The target was an acyl carrier protein from Bradyrhizobium.

Target sequence: MTTTRDRVEQYVLDYFHRQWPSATDGTSLADDLGLDAYDIYDIGRHLRGWRGASYTPSEFAACAKVKDIVTLIFQKVHVAEG

Starting antibody Fv, numbered sequentially along each chain: VH: EVQLVQSGAEVKKPGASVKVSCKASGYTITKHKMYWVRQAPGQGLEWIGEIYLFRNRINFNEKFKSRATLTVDTSTSTAYLELSSLRSEDTAVYYCARGPRLAYWGQGTLVTVSS VL: DIQMTQSPSSLSASVGDRVTITCKASQNEINLLAWFQQKPGKAPKGLIYSISNLESGVPSRFSGSGSGTDFTLTISSLQPEDFATYYCQQKGRYSLTFGQGTKVEIK

Modelled complex:
Amino acid sequence: MTTTRDRVEQYVLDYFHRQWPSATDGTSLADDLGLDAYDIYDIGRHLRGWRGASYTPSEFAACAKVKDIVTLIFQKVHVAEG
Amino acid sequence: EVQLVQSGAEVKKPGASVKVSCKASGYTITKHKMYWVRQAPGQGLEWIGEIYLFRNRINFNEKFKSRATLTVDTSTSTAYLELSSLRSEDTAVYYCARGPRLAYWGQGTLVTVSS
Amino acid sequence: DIQMTQSPSSLSASVGDRVTITCKASQNEINLLAWFQQKPGKAPKGLIYSISNLESGVPSRFSGSGSGTDFTLTISSLQPEDFATYYCQQKGRYSLTFGQGTKVEIK
């Protein structure tokens, strides 16, 4: 049973690729995509569907890059599965 | 490089409208929020509103919501603020500014409202 | 709708002084409190974002702190180029609010 950062990363990247096909884990949310913290919070709400983790806007305010969203979601919706 | 170049100073009578332009270069205008901020002589900064076409978002300071219109012309890469029913209290320098965190500002447009 | 109250409205200081400016917000949802510097005839320039993070190129003598609804900008050793007006600013979900400003003048 495995929950890996790679699975969360692909889940997050699949979402971003709907609007930003060239996005990578290194893509800057503010500088490259023009997103503010409330935009990032709303994206996080869309991405929590696996485990329904509760986020505050402040938690997403610390995210600067796509990979930071991956880290935050991984910590909140960590799943041990085989 | 990112540049925001605004239209020139305007003198208006009470009751008129003004339309201030902000020509953006160095990026795709729809992909970042454009903010509008004004500053009356000797006074502080006052947010008017913001527009983010990529996400179909427009927000206004409630004070201006009934009188302000924000638009973007993507073919000319130009943002516009239109403020109607002008009063002497609307005399101010009007700025456009771009995200993130209001990092890029236009040079300002003085609008003077006098009878 | 976030209200921001700065104090003092003005202060006089000498080069080398420690300067402290405060900002009180009516609420604080996601710690998006920023500080801006404005010199006469110029557009504002960002100094601090998210309470305590320095913008790129801003000297380390500037620092921000605060929690809850009370926030502080500190200039540890005032320099000649620091005489300006300073604004706090907070972003809400659908709004953006500036404080009234604090003018820092030469004593």

All structures and effects on binding described here were computed, not measured.

## Mutant 1

The first mutant combined heavy-chain R55K + light-chain R93T. R55 had grazed target Q19, W20 and L35, while R93 had packed against target Y38 and formed a salt bridge with D42. The mutant ranked far lower than the starting design, which remained the current lead. No reliable binding pose emerged. Threonine cannot form a salt bridge, a possible cause, although the two edits were not separated.

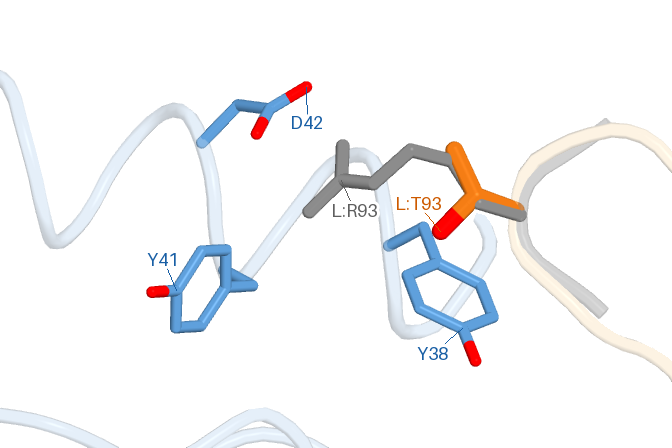
Light-chain R93T is overlaid on the earlier pose near target Y38, Y41 and D42, with the old side chain gray, the new one orange and target residues blue. Each close-up shows one of several predicted models, with close polar atoms joined by dashes; the description keeps to bonds found in a majority of the models.

## Mutant 2

Heavy-chain Y52M + R55G were joined by light-chain K91D. Y52 had hydrogen-bonded to the target L33 backbone, R55 had made only glancing contacts, and K91 had paired with target D36. These edits were predicted to impair binding severely. The complex could not be modelled with confidence. Removing two positive charges and adding a negative one probably suited this aspartate-rich surface poorly.

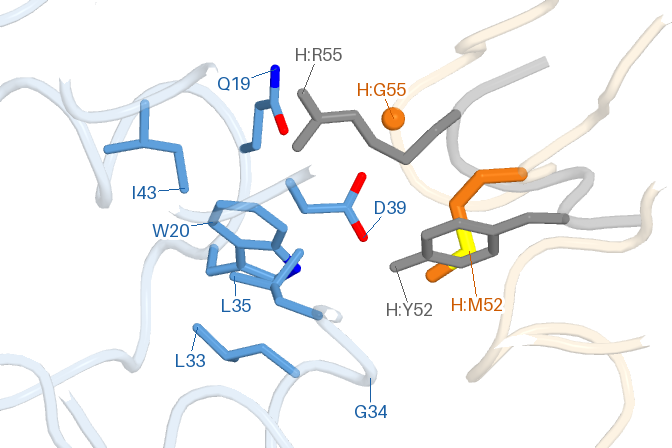
Heavy-chain Y52M + R55G are shown with target Q19, W20, L33, G34, L35, D39 and I43.

## Mutant 3

Light-chain G92R + R93P altered neighbours in CDR-L3, where G92 had brushed target Y38 and R93 had engaged Y38 and D42. The pair was predicted to be very harmful, leaving no dependable pose. Replacing a flexible glycine and introducing a rigid proline may have distorted the loop, besides removing the charged partner of D42.

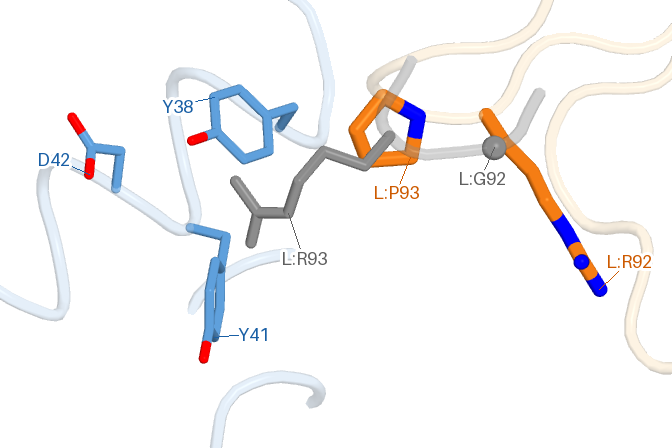
Light-chain G92R + R93P are shown beside target Y38, Y41 and D42.

## Mutant 4

Light-chain E29Y + G92R + R93Q changed three residues around target Y38: E29 had hydrogen-bonded to it, G92 had skimmed it, and R93 had rested on it while pairing with D42. The mutant ranked far below the current lead, and its placement was uncertain. An arginine at position 92 apparently could not make up for the contacts removed.

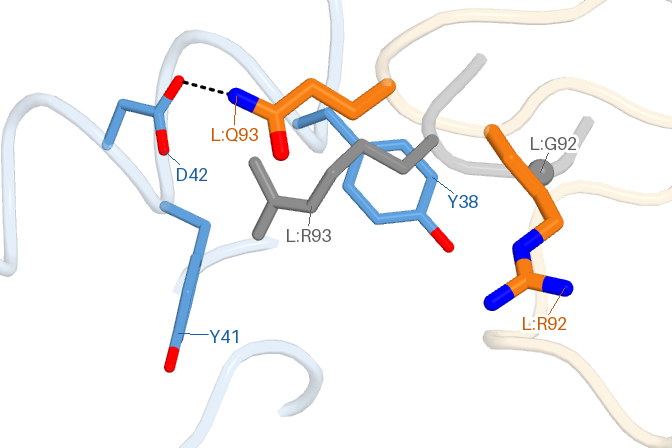
Light-chain G92R + R93Q appear with target Y38, Y41 and D42.

## Mutant 5

Heavy-chain Y52L + light-chain G92R replaced the tyrosine bonded to the target L33 backbone and the glycine beside target Y38. Affinity was expected to fall sharply. No credible pose was found even with light-chain R93 intact, suggesting that the lost aromatic ring, the added bulk at position 92, or both were poorly tolerated.

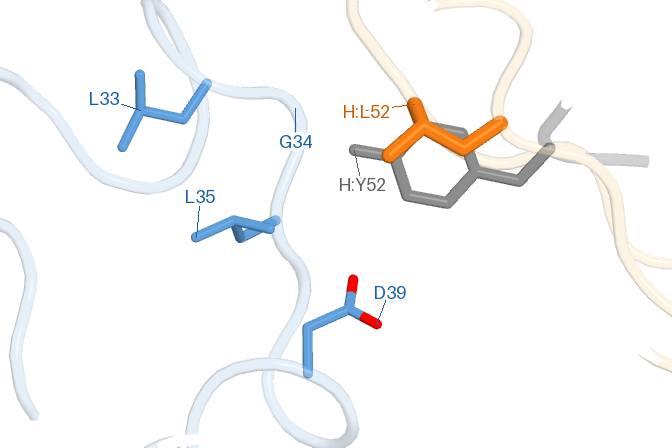
Heavy-chain Y52L is shown near target L33, G34, L35 and D39.

## Mutant 6

In light-chain L32A + R93I, the leucine had packed against target A37 and Y38, and the arginine against Y38 with a salt bridge to D42. The modelled interface deteriorated drastically, to the point that no pose could be trusted. Alanine offers less packing surface and isoleucine no charge, so the grip around Y38 may have weakened at two points.

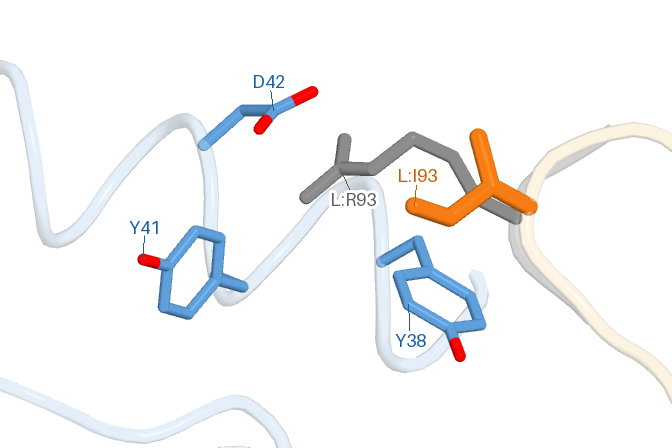
Light-chain R93I is superimposed on the earlier pose with target Y38, Y41 and D42.

## Mutant 7

Heavy-chain Y52F + F54K edited CDR-H2, where Y52 had bonded to the target L33 backbone and F54 had lain against Q19 and W20. The mutant ranked higher and became the current lead.

F52 packed against target G34 and L35, so the ring retained a role without its hydroxyl. K54 preserved the packing on Q19 and W20 and added backbone-mediated hydrogen bonds with Q19. Elsewhere, heavy-chain R55 gained packing on target L35, heavy-chain R57 a salt bridge with D42, and light-chain R93 packing on Y41. Lysine's long stem and charged tip plausibly suited this partly polar site, although neither edit was tested alone.

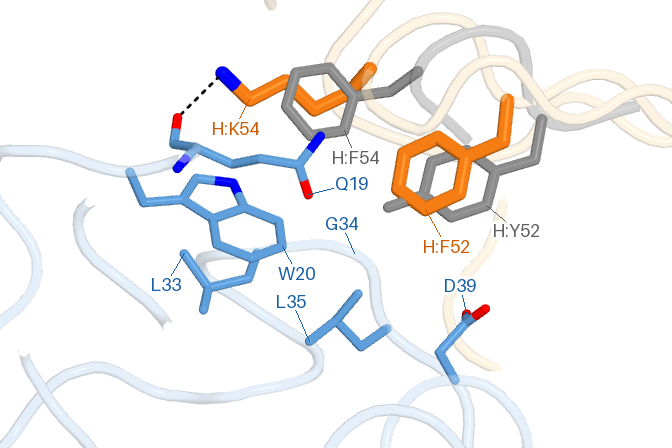
Heavy-chain Y52F + F54K are shown with target Q19, W20, L33, G34, L35 and D39.

## Mutant 8

Heavy-chain K33R + F52W were combined with light-chain L32F. K33 had bridged target D36 and D39, F52 had contacted G34 and L35, and L32 had covered A37 and Y38. The edits were predicted to improve binding, and all three passed into the current lead.

R33 kept both salt bridges, W52 packed on G34, and F32 extended its reach to target Y41 and P57. This broader nonpolar contact may have helped offset the loss of three others: heavy-chain R55 with target L35, heavy-chain R57 with D42, and light-chain E29 with Y38.

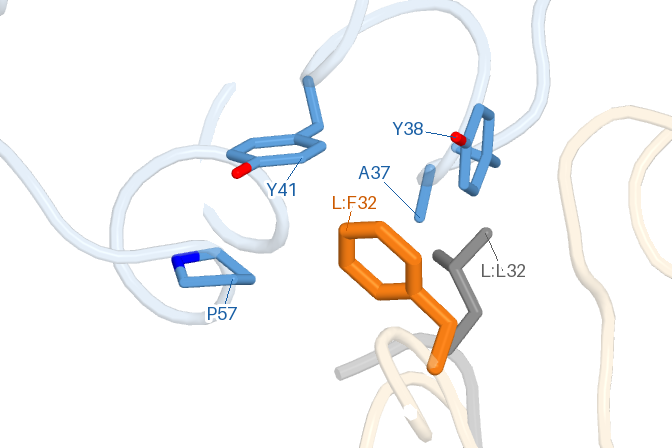
Light-chain L32F is shown with target A37, Y38, Y41 and P57, with the old binder laid onto the new pose.

## Mutant 9

Heavy-chain W52F + K54F replaced the tryptophan on target G34 and the lysine engaging Q19 and W20. The modelled interface deteriorated. Both phenylalanines kept the packing, but position 54 lost its hydrogen bond to the Q19 backbone, which a phenyl side chain cannot donate. Light-chain F32 also left target Y41. These losses seemingly outweighed the restored salt bridge between heavy-chain R57 and target D42.

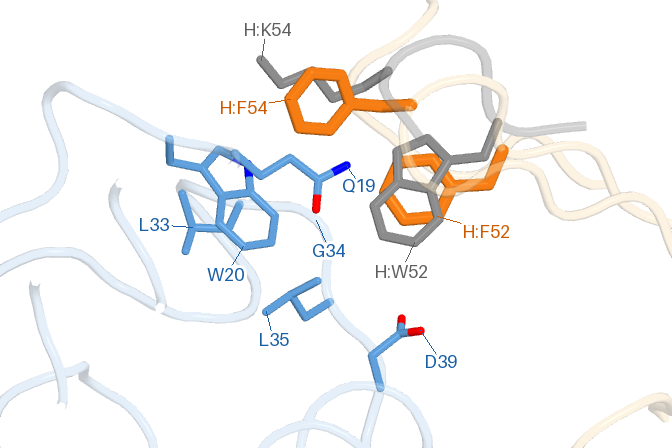
Heavy-chain W52F + K54F appear beside target Q19, W20, L33, G34, L35 and D39.

## Mutant 10

Heavy-chain R33K + light-chain F32M changed the partner of target D36 and D39 and the ring contacting A37, Y38, Y41 and P57. The combination was expected to reduce affinity. K33 maintained both salt bridges, whereas M32 no longer packed on P57, hinting that a flexible side chain covered this patch less well than a flat ring.

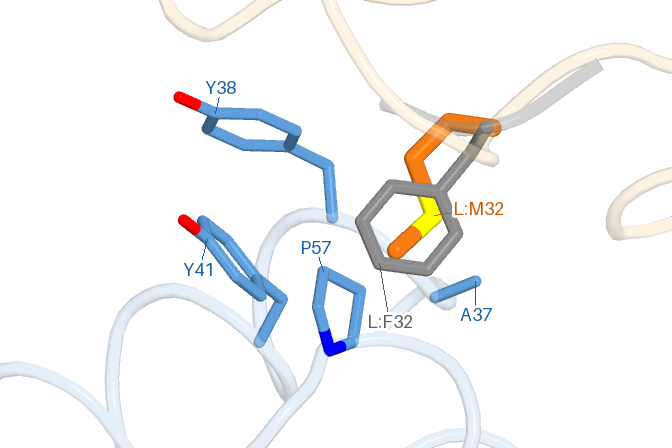
Light-chain F32M is shown against target A37, Y38, Y41 and P57.

## Mutant 11

The next edits were light-chain N31F + N53R + R93F. The asparagines had grazed target P57 and A61, respectively; R93 had engaged Y38 and D42, close to the like charge of target R45. This mutant ranked lower. F31 and R53 only skimmed target Y41 and A62, respectively, while F93 packed on Y38 and D42. Relief from repulsion by R45 apparently did not repay the lost salt bridge.

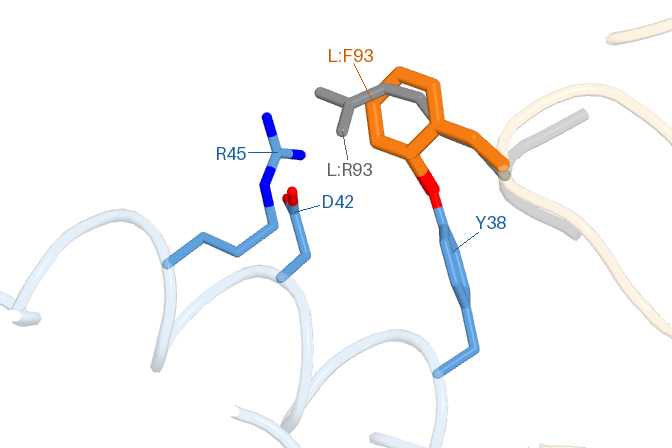
Light-chain R93F is shown with target Y38, D42 and R45.

## Mutant 12

Light-chain F32Y + N53V added a hydroxyl to the ring lying on target A37, Y38, Y41 and P57, and replaced an asparagine marginally touching A61. The edits were predicted to be harmful. Y32 retained only A37 and V53 made no stable contact, although heavy-chain Y35 gained a hydrogen bond to target D36. The hydroxyl probably fitted the largely nonpolar patch poorly.

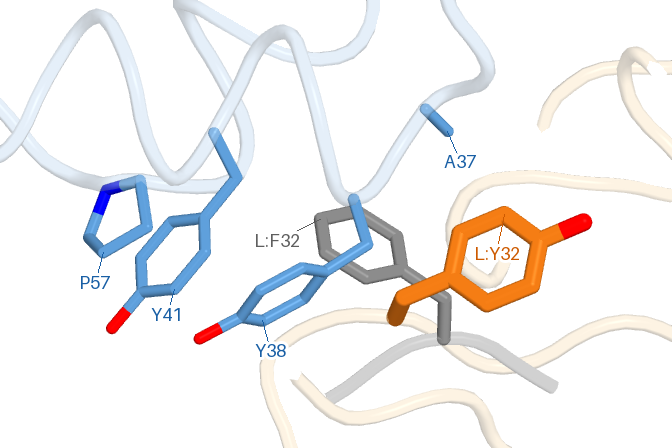
Light-chain F32Y appears with target A37, Y38, Y41 and P57.

## Mutant 13

Heavy-chain Y35K + W52L removed two aromatic residues, one brushing target D36 and the other packed on G34. Binding was predicted to be impaired. Neither replacement made steady contact with the target. Heavy-chain R55 exchanged packing on target W20 for a salt bridge with D39, and heavy-chain R33 gained packing on D36. Leucine probably lacked the broad face needed to cover the backbone at G34.

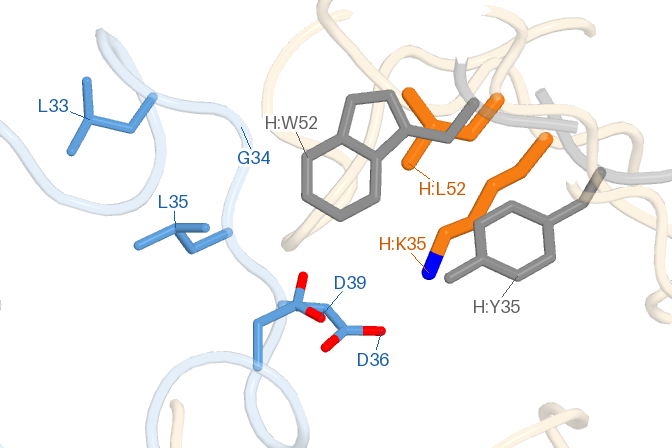
Heavy-chain Y35K + W52L are shown near target L33, G34, L35, D36 and D39.

## Mutant 14

In heavy-chain H32R + light-chain F32L, the histidine had packed on target D31 and G34, and the phenylalanine on A37, Y38, Y41 and P57. The mutant ranked below the current lead. R32 kept G34 and hydrogen-bonded to the backbone of target D31 and D32, but L32 lost Y41 and P57. The reduced light-chain packing may have masked any benefit from the arginine.

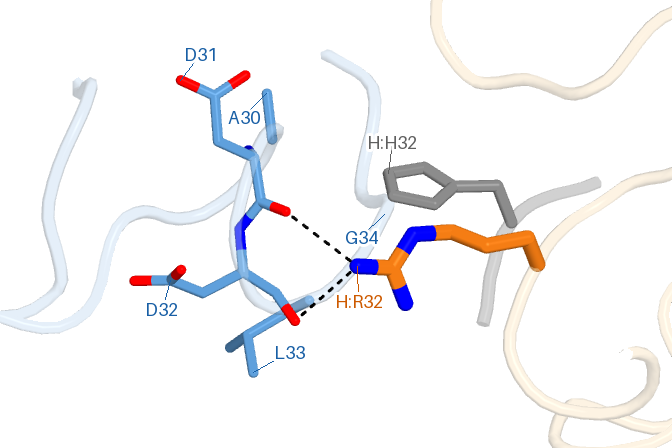
Heavy-chain H32R is shown beside target A30, D31, D32, L33 and G34.

## Mutant 15

Heavy-chain Y35S + K54R altered a slight contact with target D36 and the lysine's bonding and packing at Q19 and W20. Lower affinity was expected. S35 had no lasting contact, and R54 kept W20 and the bond to the Q19 backbone but lost its other Q19 contacts. Light-chain F32 also left target Y41. Heavy-chain R33 gained contacts with target G34 and D36, and heavy-chain R101 paired with D31, so the mixed changes did not clearly explain the result.

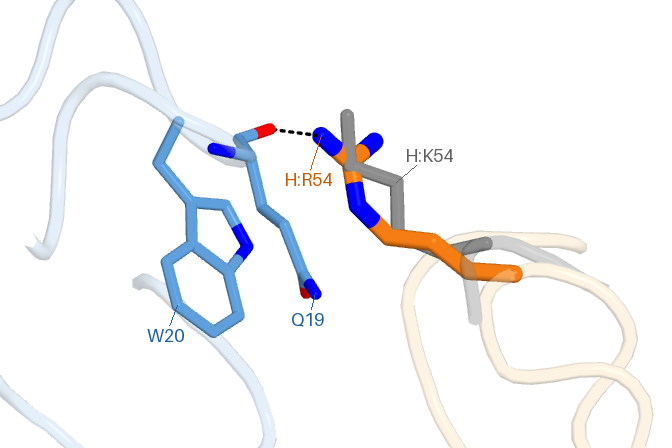
Heavy-chain K54R is shown with target Q19 and W20.

## Mutant 16

Heavy-chain R55Y accompanied light-chain F32Y + Y49E. R55 had packed on target Q19 and W20, F32 had spanned A37, Y38, Y41 and P57, and the framework residue Y49 had grazed A61. The modelled interface deteriorated greatly.

Y55 packed on and hydrogen-bonded to W20, E49 made no stable contact, and Y32 again held only A37. Heavy-chain H32 lost target G34, although heavy-chain R101 paired with D31. A more negative binder facing an acidic target may have compounded the packing losses.

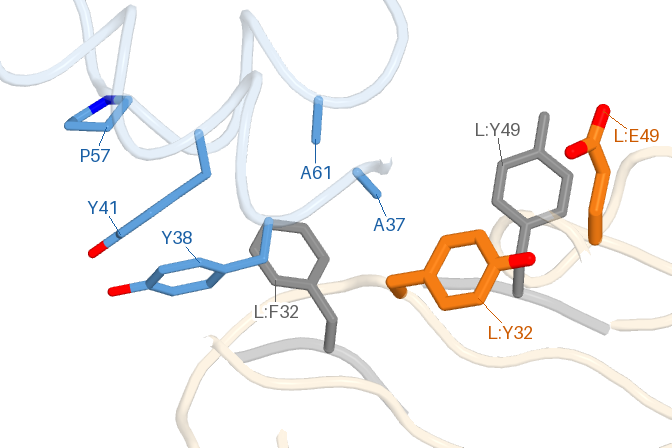
Light-chain F32Y + Y49E appear with target A37, Y38, Y41, P57 and A61.

## Mutant 17

Heavy-chain W52Y + R55K were paired with light-chain F32L. W52 had rested on target G34, R55 on Q19 and W20, and F32 on the patch from A37 to P57. Together the edits were predicted to be harmful. Y52 bonded to the target L33 backbone, K55 only brushed Q19, W20 and L35, and L32 covered just A37 and Y38. Reduced packing at all three sites was the likely cost.

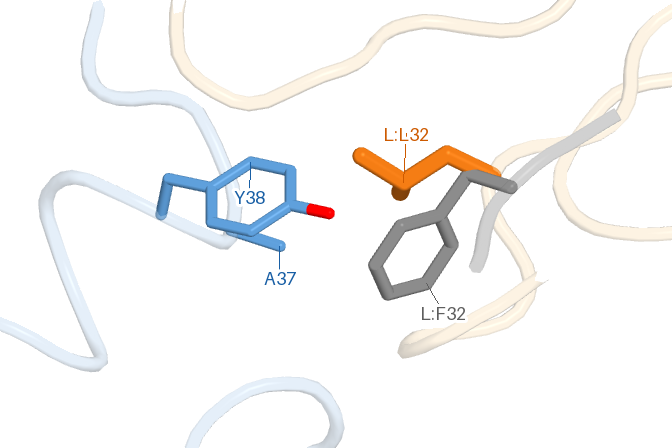
Light-chain F32L is shown with target A37 and Y38, with the old binder laid onto the new pose.

## Mutant 18

Heavy-chain K31M + H32Y edited CDR-H1, where K31 had skimmed target L33 and G34, and H32 had packed on D31 and G34. The modelled interface improved, making this mutant the current lead. M31 only brushed target W20 and L33, whereas Y32 retained G34 and hydrogen-bonded to the D31 backbone. A ring with a hydrogen-bond donor plausibly suited this exposed backbone, although its effect was not separated from that of methionine.

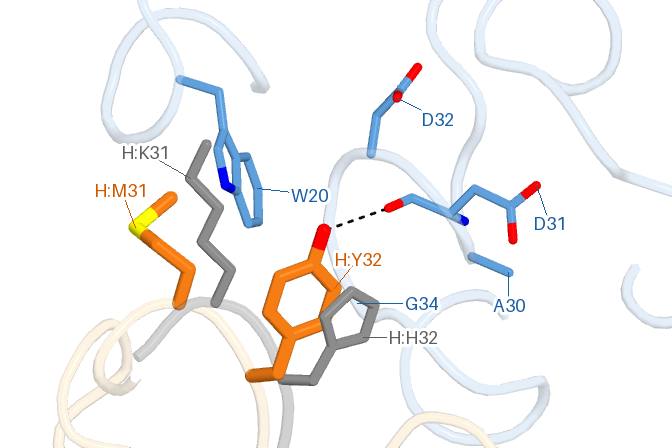
Heavy-chain K31M + H32Y are shown with target W20, A30, D31, D32 and G34.

## The final design and the target's preferences

Mutant 18 was the best design overall, carrying heavy-chain K31M + H32Y + K33R + Y52W + F54K and light-chain L32F. It ranked far higher than the starting design, with moderate confidence in its predicted interface.

Final sequence: VH: EVQLVQSGAEVKKPGASVKVSCKASGYTITMYRMYWVRQAPGQGLEWIGEIWLKRNRINFNEKFKSRATLTVDTSTSTAYLELSSLRSEDTAVYYCARGPRLAYWGQGTLVTVSS VL: DIQMTQSPSSLSASVGDRVTITCKASQNEINFLAWFQQKPGKAPKGLIYSISNLESGVPSRFSGSGSGTDFTLTISSLQPEDFATYYCQQKGRYSLTFGQGTKVEIK

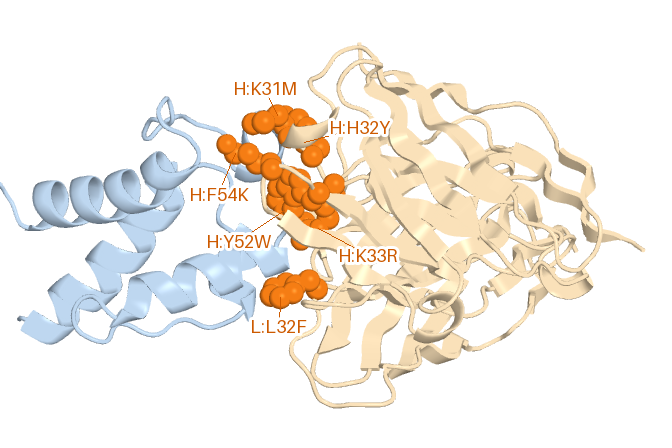
The final complex is shown with the target pale blue, the binder pale orange and side chains differing from the start as orange spheres.

The predictions favored positive charges opposite the target's acidic residues: heavy-chain R33 at D36 and D39, heavy-chain R57 at D39, and light-chain R93 at D42. They favored aromatic rings over the loop around target G34, supplied by heavy-chain Y32 and W52 alongside the unedited heavy-chain P100. Target Q19 and W20 were best served by long side chains able both to pack and to donate hydrogen bonds, namely heavy-chain K54 and R55. The patch formed by target A37, Y38, Y41 and P57 was best covered by phenylalanine at light-chain position 32.

Because edits always came in groups, these preferences remained inferences. The predictions argued against replacing light-chain F32 with tyrosine or an aliphatic residue, losing the ring at heavy-chain position 52, placing arginine at light-chain position 92, removing heavy-chain R55 or light-chain R93, and adding acidic residues facing this already acidic target.